The surface that the binder covers on this actinomycete Zn-ribbon domain-containing OB-fold protein is formed mainly by strands and loops near the C-terminus and by the tail that follows them, with a short helical stretch near the N-terminus at one edge. The binder is a nanobody, numbered sequentially along its chain. All structures and effects on binding described here are a prediction model's presumably reasonable guesses, not measurements.

Target sequence: MDPSPFSGGTMDLRDVPAPDLDDPLFQGYWAGTAKGKLILPRCSGCERMNWPPRAMCPHCRSLKFEWEEHRPSGTLFSWTVVGRATAPGYREVPYTVGIIALDDAPVRLMGTVVGVEPDDIAMDMPLSARFTKAGSSLEFTVVQWGPALSRPVSSI

Starting nanobody: EVQLVESGGGLVQTGGSLRLSCTASGSISDMIIMGWYRQVPGTQYELVAGIIKYGSIFYEDSVKGRFTISRDNAKNTLYLQMNSLKPEDTGMYYCAGLRAGSSRNSWGQGTQVTVSS

Structure prediction before any mutation:
């Protein structure tokens, strides 16, 4: 099977260096992506989302956070097309990096946008997460975002 | 604005086959993604299958190996070939699509599929 530009992701990610998977600030996130889930921290003190993760809540100074699963769906908030291979292991250019506004939480995530040509991209277009294997000697899972069909809104 | 019209639904016995068609009022070559939803009354809509413009395809686990989605840009038509149908496949089937440059899906009015025991 030969992947098209839009199947199974558009990029060979084997050369992407692994993050520090033992970083306690991100451990729940990386454990989540490895299971095909988007797991994000919420402050136990004030219930605000803690993204990107910080050791102390900037709003209430709590040191306690709850890791919770979120639907892997959102809309495209902003994007840029990267024409030069500057990020380690992202050698195939051009590619798109987006900021995705999650549907079920006030969190914006950065990730690559796959499965759509740059000329076809629109602000607020619906996207869903793809959980893609990356790395070689230390494998991990990254989130990439691709086109989605929004669910219909139920009446009432 | 593009209109989507489904056809090919009907009553079929368990183990039978149906082919759904979704014809667009305009070109589908600019549809970034198209797909089929189904709804059993009293439940949420379920995305059954989707196809991205250049061939990437998704299927819900319960239909893998039985259903095949395809698109024919020359005919402006999306298809869903449904084989080995089961009573739990019964529902209203809707075609949907997202055009390039748009943030909202187009939807059809649906076609009923009923699979009898």
């Amino acid at each position: 099977m030969d992947p098209s530009p839009f199947s199974g992701g558009t990029m060979d990610l084997r050369d992407v260096p692994a993050p520090d998977l033992d970083d306690p600030l991100f451990q729940g996130y990386w454990a989540g992506t490895a299971k095909g889930k988007l797991i994000l921290p919420r402050c136990s003190g004030c219930e605000r989302m803690n993204w990107p993760p910080r050791a102390m809540c900037p709003h209430c100074r709590s040191l306690k956070f709850e890791w919770e699963e979120h639907r892997p769906s959102g809309t495209l908030f902003s994007w840029t097309v990267v024409g030069r291979a500057t990020a380690p292991g992202y050698r195939e250019v051009p590619y798109t990096v987006g900021i995705i506004a999650l549907d079920d939480a006030p969190v914006r995530l950065m990730g690559t946008v796959v499965g759509v040509e740059p000329d076809d991209i629109a602000m607020d277009m619906p996207l869903s997460a793809r959980f893609t294997k990356a790395g070689s000697s230390l494998e991990f899972t990254v989130v990439q975002w691709g086109p989605a069909l929004s669910r219909p809104v139920s009446s009432i | 604005e593009v209109q989507l019209v489904e056809s090919g639904g009907g009553l079929v016995q368990t183990g039978g086959s149906l082919r759904l068609s979704c014809t667009a009022s305009g070109s589908i070559s600019d549809m970034i993604i198209m797909g089929w939803y189904r709804q059993v009354p009293g439940t949420q809509y379920e995305l059954v299958a989707g196809i991205i413009k250049y061939g990437s395809i998704f299927y819900e686990d319960s239909v893998k190996g039985r259903f095949t989605i395809s698109r024919d840009n020359a005919k402006n038509t999306l298809y869903l070939q449904m084989n080995s149908l089961k009573p739990e496949d019964t529902g209203m089937y809707y075609c949907a699509g997202l055009r390039a440059g748009s943030s909202r899906n187009s939807w059809g009015q649906g076609t009923q599929v009923t699979v009898s025991s």

In the starting design, which is the first parent, CDR1 rests on target Val116, Asp120 and Pro147 to Leu149. Lys53 of CDR2 forms a salt bridge with target Asp120, and CDR3 reaches target Asp120, Asp124, Pro126, Leu149 and Ser150. The framework aromatics Tyr37, Tyr45 and Trp107 gather around Pro152 in the target's tail. Every mutation below is in the binder.

The first design is p.Ile32Tyr/p.Gly97Arg. In the parent, Ile32 of CDR1 lies against target Val116, Asp120 and Pro147, while Gly97 of CDR3 grazes target Leu149. Next to the parent, this variant is predicted to bind far worse. It has no reliable pose, so its contacts are unknown, but either large side chain could plausibly crowd the interface.

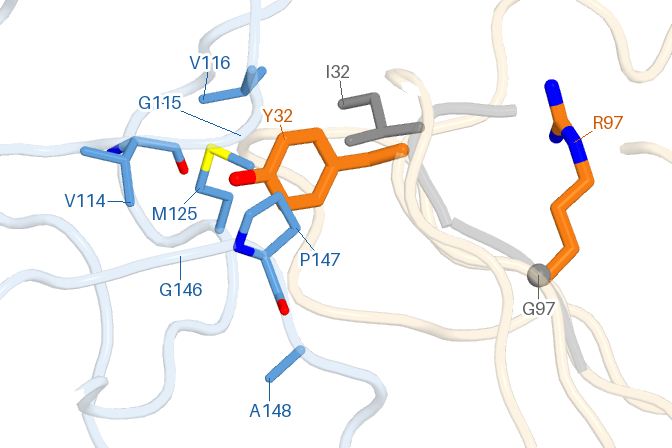
The p.Ile32Tyr/p.Gly97Arg variant is laid onto the parent's pose, with old side chains gray, new ones orange and target residues, including Val116 and Pro147, blue. Throughout, dashed lines are the polar contacts of just the one model drawn; the description keeps to bonds found in a majority of the models.

The design p.Ile33Val/p.Gly97Leu/p.Leu98Ile alters Gly97 together with Ile33 of CDR1, which covers target Pro147, Ala148 and Leu149, and Leu98 of CDR3, which leans on target Pro126. On this prediction, the mutations would make binding far weaker. The nanobody cannot be placed with confidence. Two of the changes are conservative, so suspicion falls on the filled glycine site, although it is not tested alone.

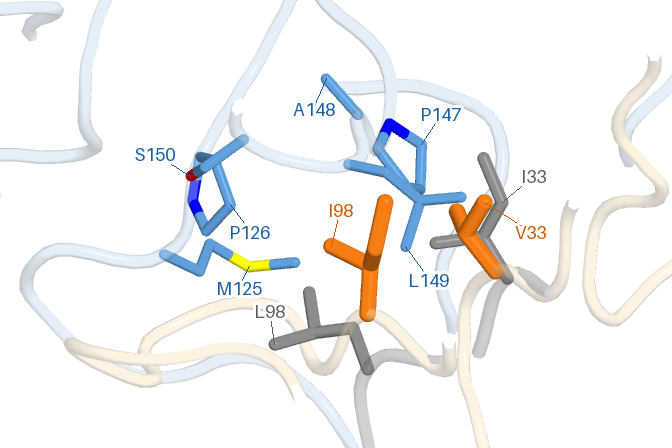
The mutations p.Ile33Val/p.Leu98Ile are overlaid on the parent's pose near target Pro126 and Pro147 to Leu149.

In p.Ile33Val/p.Gly35Trp, the same shortening of Ile33 accompanies replacement of a CDR1 glycine that just reaches target Leu149. When it comes to this pair, predicted binding gets much worse. No dependable arrangement emerges, perhaps because an indole ring needs space that the target's tail occupies.

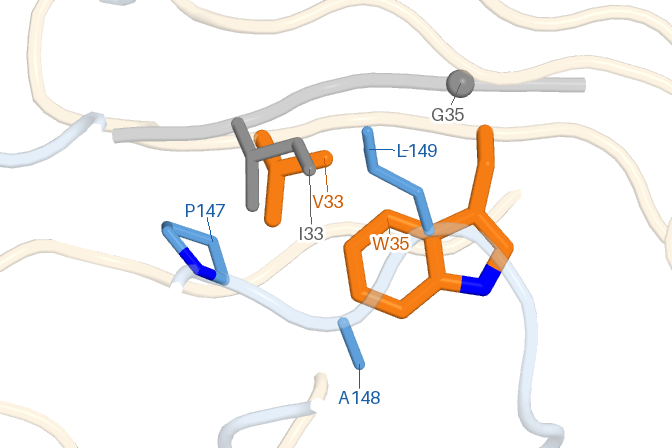
The p.Ile33Val/p.Gly35Trp sites appear with target Pro147, Ala148 and Leu149.

The design p.Ile33Met/p.Leu98Tyr exchanges the branched side chains that meet target Pro147 to Leu149 and Pro126, respectively. Under these mutations, the interface is expected to become far weaker. The pose is uncertain even though both replacements are largely nonpolar, which suggests that shape matters at one or both sites.

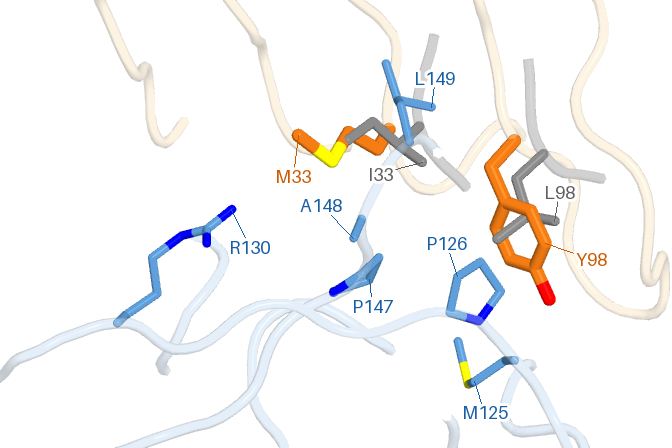
The p.Ile33Met/p.Leu98Tyr sites are shown beside target Pro126, Pro147 and Leu149.

With p.Gly35Ala/p.Leu98Pro/p.Ser102Gly, changes near target Leu149 and Pro126 are joined by one at Ser102, a CDR3 residue that brushes target Ala122 and Met125. The model says this combination greatly weakens the interface, and it offers no trustworthy pose. Proline restricts a backbone and glycine loosens it, so CDR3 may change shape; the added methyl at position 35 could also interfere.

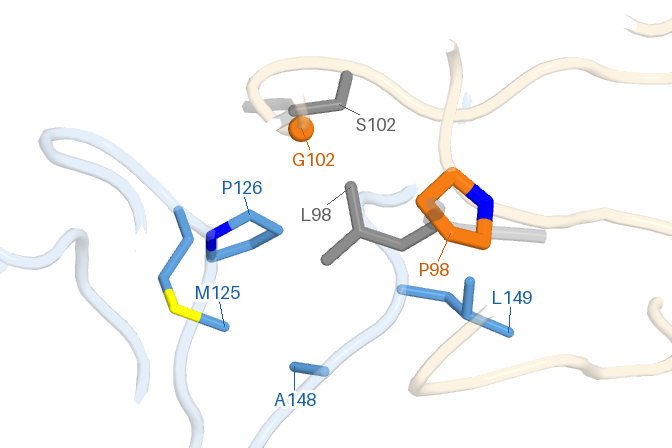
The mutations p.Leu98Pro/p.Ser102Gly are superimposed on the parent's pose by target Met125 and Pro126.

The design p.Gly35Asn/p.Ser56Leu/p.Gly101Trp involves all three CDRs. Gly35 borders target Leu149, Ser56 of CDR2 skims target Phe6 and Ser7, and Gly101 of CDR3 shares a backbone-to-backbone hydrogen bond with target Asp120. Compared with the parent, the variant is computed to bind far worse. Its placement is unresolved, as in the other designs that replace Gly35, hinting that this position has little room for a side chain.

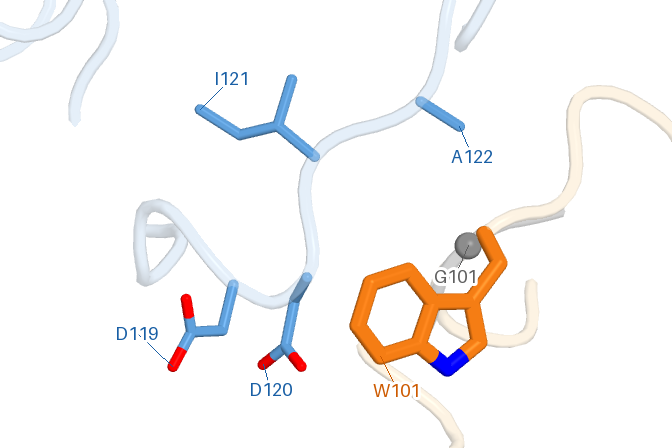
The p.Gly101Trp site is drawn with target Asp119 to Ala122.

In p.Tyr54Gly/p.Ser56Phe/p.Asn105Lys, Ser56 changes along with Tyr54 of CDR2, which rests on target Glu117, and Asn105 of CDR3, which contacts target Leu149 and Ser150 and hydrogen-bonds to the latter's backbone. On this prediction, binding would be much weaker. Gly54 only grazes target Ser7, Phe56 meets target Gly8, and Lys105 touches target Ser150 without the hydrogen bond. Losing both that bond and the ring at position 54 probably outweighs the new contact.

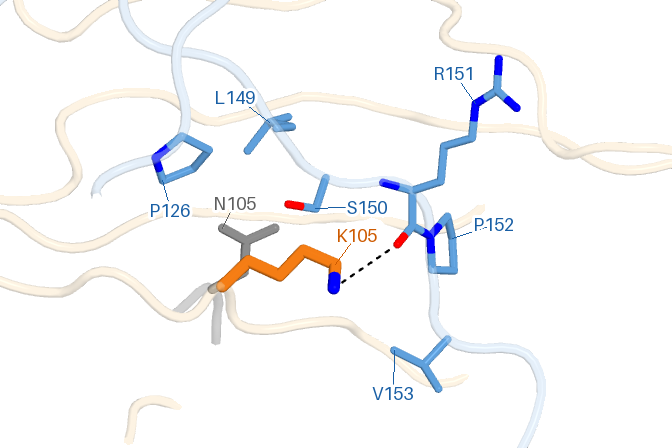
The p.Asn105Lys site is seen against target Leu149 to Val153.

The design p.Lys53Trp/p.Tyr54Lys replaces the lysine paired with target Asp120 and the tyrosine lying on target Glu117. Here, modelled binding to the target gets worse. Trp53 finds no stable partner, and Lys54 makes only glancing contact with target Gly8. A positive charge moved one position along apparently cannot stand in for the salt bridge, though the lost ring may also count.

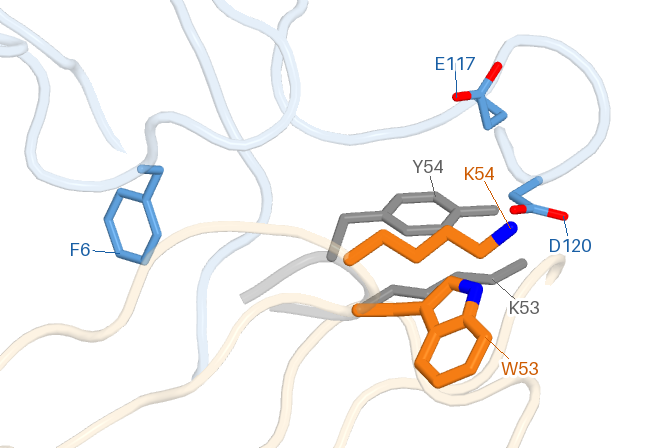
The p.Lys53Trp/p.Tyr54Lys sites appear with target Phe6, Glu117 and Asp120.

In p.Ile32Leu/p.Ile33Ser/p.Ser103Asn, both CDR1 isoleucines beside target Pro147 change, as does Ser103, the CDR3 neighbor of target Asp124. Under these mutations, the interface is predicted to become weaker. Leu32 keeps target Val116 and Pro147 but loses Asp120, while Ser33 bonds to the backbone of target Ala148 and keeps Leu149 but not Pro147. Asn103 bonds to the backbone of target Met123 and lies against Asp124 and Met125, and binder Asn105 gains a hydrogen bond to target Ser150. These polar gains may not repay the nonpolar surface lost at position 33.

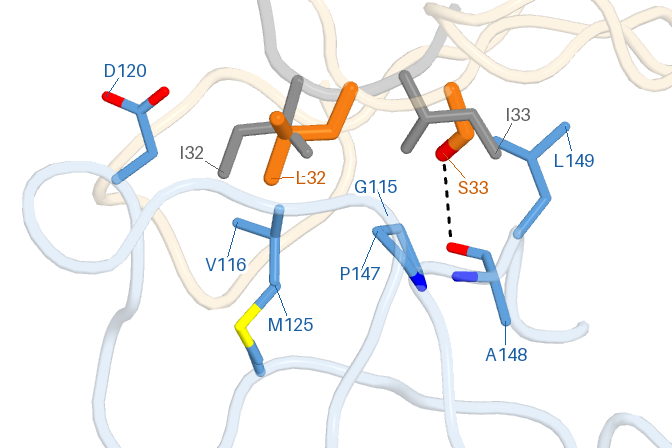
The p.Ile32Leu/p.Ile33Ser sites are shown with target Val116, Asp120 and Pro147 to Leu149.

The design p.Ile33Trp/p.Ser103Tyr puts aromatic rings at the positions facing target Pro147 to Leu149 and Asp124. According to the model, this severely weakens the interface. No convincing complex results, and excess bulk at either site is a reasonable explanation.

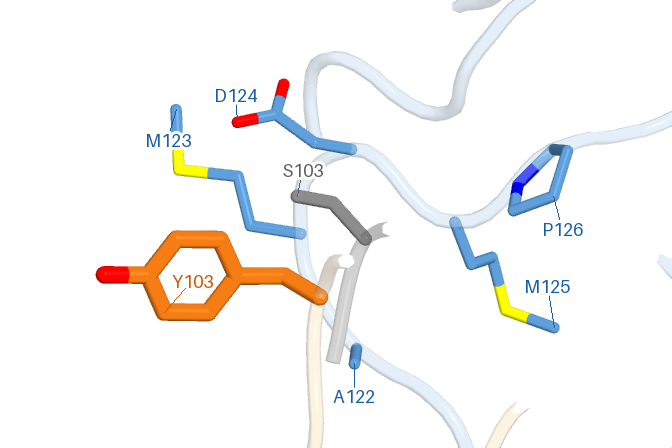
The p.Ser103Tyr site is drawn alongside target Ala122 to Pro126.

The mutations p.Tyr54Phe/p.Ser56Leu/p.Gly101Tyr affect the ring on target Glu117, the serine near target Phe6 and Ser7, and the glycine bonded to target Asp120. Next to the parent, this variant is expected to bind worse. Phe54 lies on target Ser7 and Glu117, Leu56 brushes target Ser7, Gly9 and Arg130, and Tyr101 preserves the backbone bond. These contacts do not explain the decline.

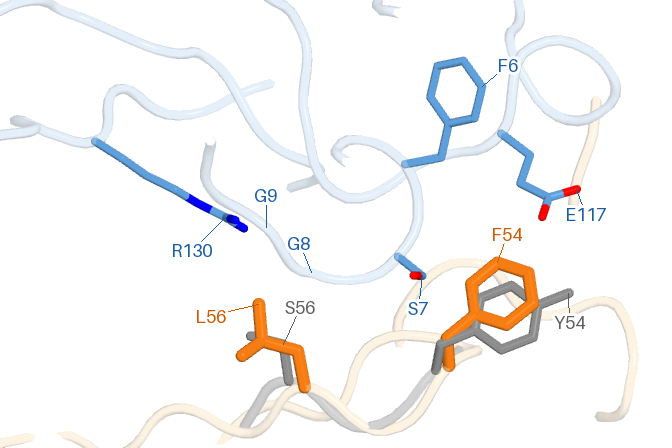
The p.Tyr54Phe/p.Ser56Leu sites appear with target Ser7, Glu117 and Arg130.

In p.Ile33Tyr/p.Ser103Pro, the isoleucine on target Pro147 to Leu149 becomes aromatic and the serine on target Asp124 becomes proline. On this prediction, the pair would make binding far weaker. The pose is too uncertain to interpret, but tyrosine may fit poorly against the tail, or proline may distort CDR3.

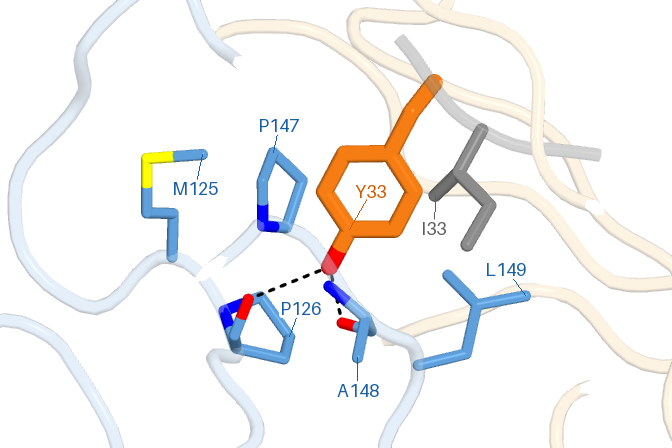
The p.Ile33Tyr site is shown near target Pro126 and Pro147 to Leu149.

The design p.Ala96Gly/p.Asn105Ser shortens two CDR3 residues that contact target Leu149, of which Asn105 also touches target Ser150 and bonds to its backbone. When it comes to these mutations, predicted binding gets better, and the design becomes the parent. Gly96 hardly reaches Leu149, and Ser105 keeps the hydrogen bond without the packing. Binder Trp107 now rests on Leu149 and bonds to the Ser150 backbone, while binder Tyr37 no longer packs against Leu149. The smaller residues may together let the tail settle against the tryptophan.

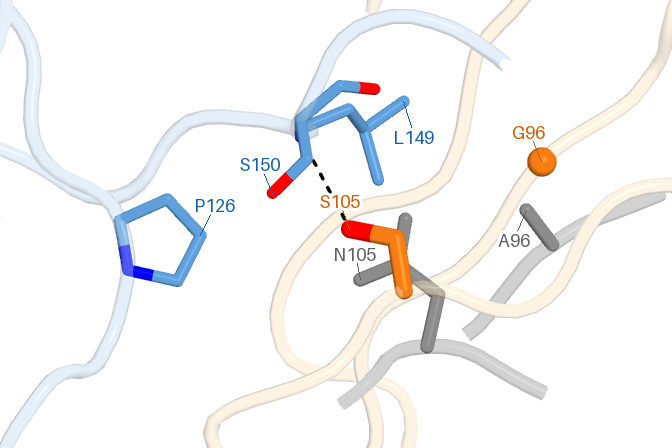
The p.Ala96Gly/p.Asn105Ser sites are drawn with target Pro126, Leu149 and Ser150.

On this background, p.Ile32Val/p.Tyr54Phe/p.Ser103Asn changes the isoleucine on target Val116, Asp120 and Pro147, the tyrosine now on target Ser7 and Glu117, and the serine on target Asp124. Under these mutations, the interface is predicted to become stronger, and all three pass into the new parent. Val32 retains only Asp120, Phe54 keeps the tyrosine's partners, and Asn103 adds a hydrogen bond to the backbone of target Met123. The amide's longer reach is a plausible source of the gain, but it is not isolated, and Asn103 and Phe54 each also occur in a poorer design.

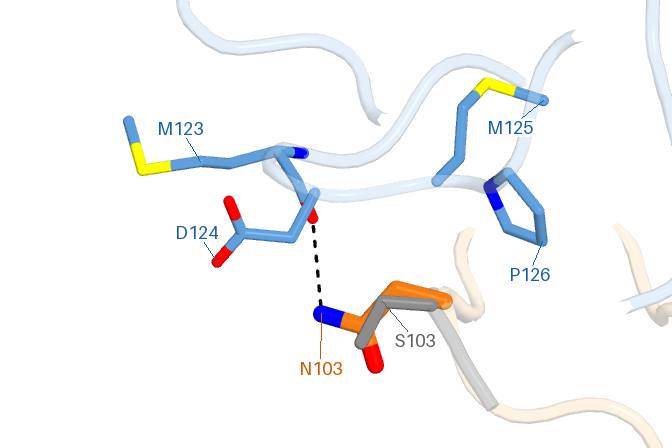
The p.Ser103Asn site is seen beside target Met123 to Pro126.

The design p.Ile33Pro/p.Ile52Val/p.Gly96Ile alters Ile33 on target Pro147 to Leu149, Ile52 of CDR2, which in this parent meets target Gly115, and Gly96 at the edge of target Leu149. The model says these changes weaken the interface greatly, leaving no credible pose. Isoleucine may overfill the space opened at position 96, and proline may deform CDR1.

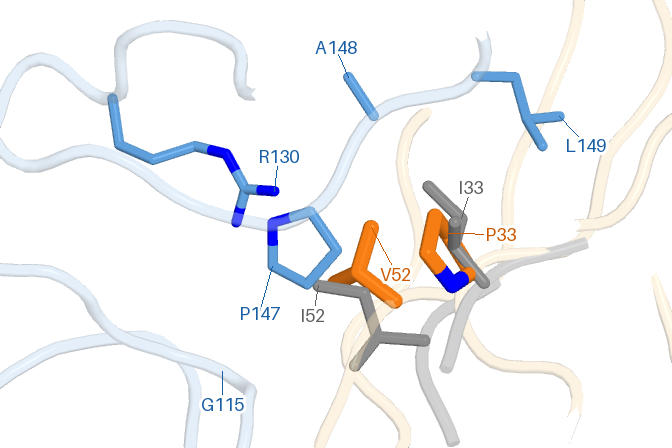
The mutations p.Ile33Pro/p.Ile52Val are laid onto the parent's pose near target Gly115 and Pro147 to Leu149.

In p.Val32Asp/p.Ala100Phe/p.Ser102Tyr, the original Val32 and Ala100 both adjoin target Asp120, and Ser102 skims target Ala122 and Met125. Relative to the parent, the variant is predicted to bind far worse. It cannot be positioned reliably. A carboxylate beside Asp120 would probably be repelled, and the new rings could crowd CDR3.

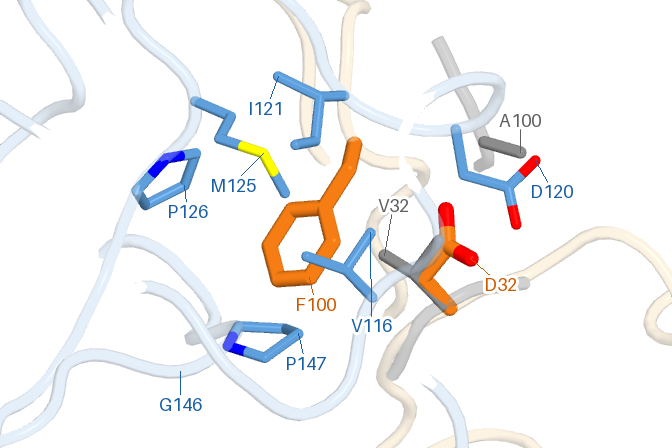
The mutations p.Val32Asp/p.Ala100Phe are overlaid on the parent's pose by target Val116, Asp120 and Met125.

The design p.Phe58Asp/p.Gly101Trp replaces a CDR2 ring that lies on target Arg130 and the glycine bonded to target Asp120. On this prediction, binding would be weaker. Trp101 keeps the backbone bond, and also contacts target Asp119 and hydrogen-bonds to its backbone. However, Asp58 scarcely reaches Arg130, and binder Ser56 loses a hydrogen bond to the backbone of target Gly8. Aromatic packing may suit this arginine better than an opposite charge does, although bulk at position 101 could carry its own cost.

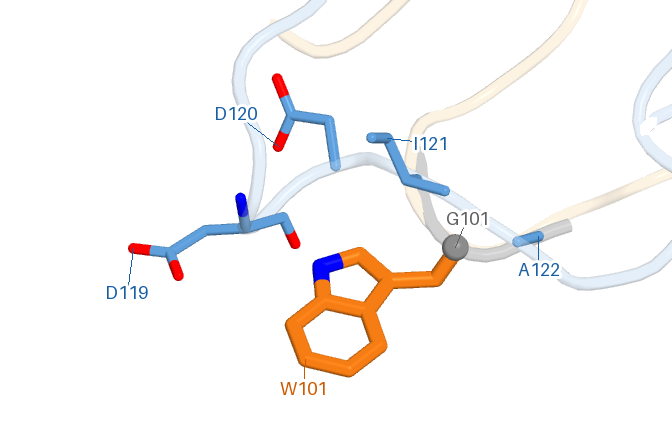
The p.Gly101Trp site is shown with target Asp119, Asp120, Ile121 and Ala122.

The best design overall therefore carries p.Ile32Val/p.Tyr54Phe/p.Ala96Gly/p.Ser103Asn/p.Asn105Ser. It is predicted to bind better than the starting nanobody, and its interface is modelled with moderate confidence.

Final nanobody: EVQLVESGGGLVQTGGSLRLSCTASGSISDMVIMGWYRQVPGTQYELVAGIIKFGSIFYEDSVKGRFTISRDNAKNTLYLQMNSLKPEDTGMYYCGGLRAGSNRSSWGQGTQVTVSS

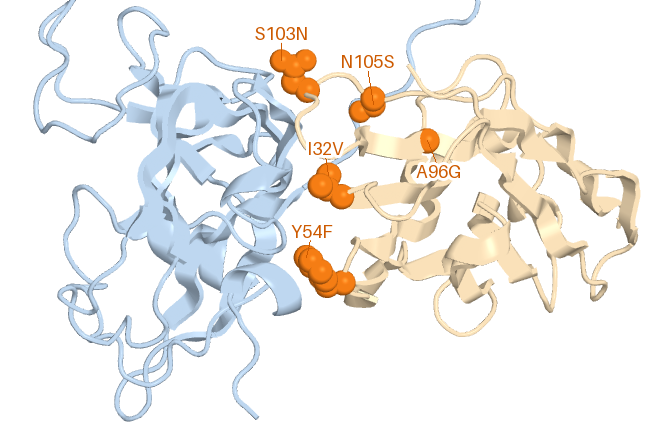
The whole final complex is shown with the target pale blue, the binder pale orange and the side chains that differ from the start as orange spheres.

The predictions favor a binder that leaves room for the target's tail and hydrogen-bonds to exposed backbone. Around target Leu149, this means glycines at binder positions 35 and 97, the small pair Gly96 and Ser105, and a branched, nonpolar Ile33, with Leu98 on target Pro126 and the framework aromatics Tyr37, Tyr45 and Trp107 around target Pro152. At target Asp120, they favor the charge of binder Lys53, compact Val32 and Ala100, and the backbone of Gly101, with binder Asn103 reaching the backbone of target Met123. Rings at binder positions 54 and 58 suit target Glu117 and Arg130, respectively.

The predictions disfavor replacing binder Ile33 or Leu98, adding bulk near target Leu149 or across binder positions 100 to 102, introducing prolines into the contact loops, and removing the positive charge or adding a negative one beside target Asp120. Because every design combines mutations, each of these preferences is an inference from recurring patterns and modelled contacts.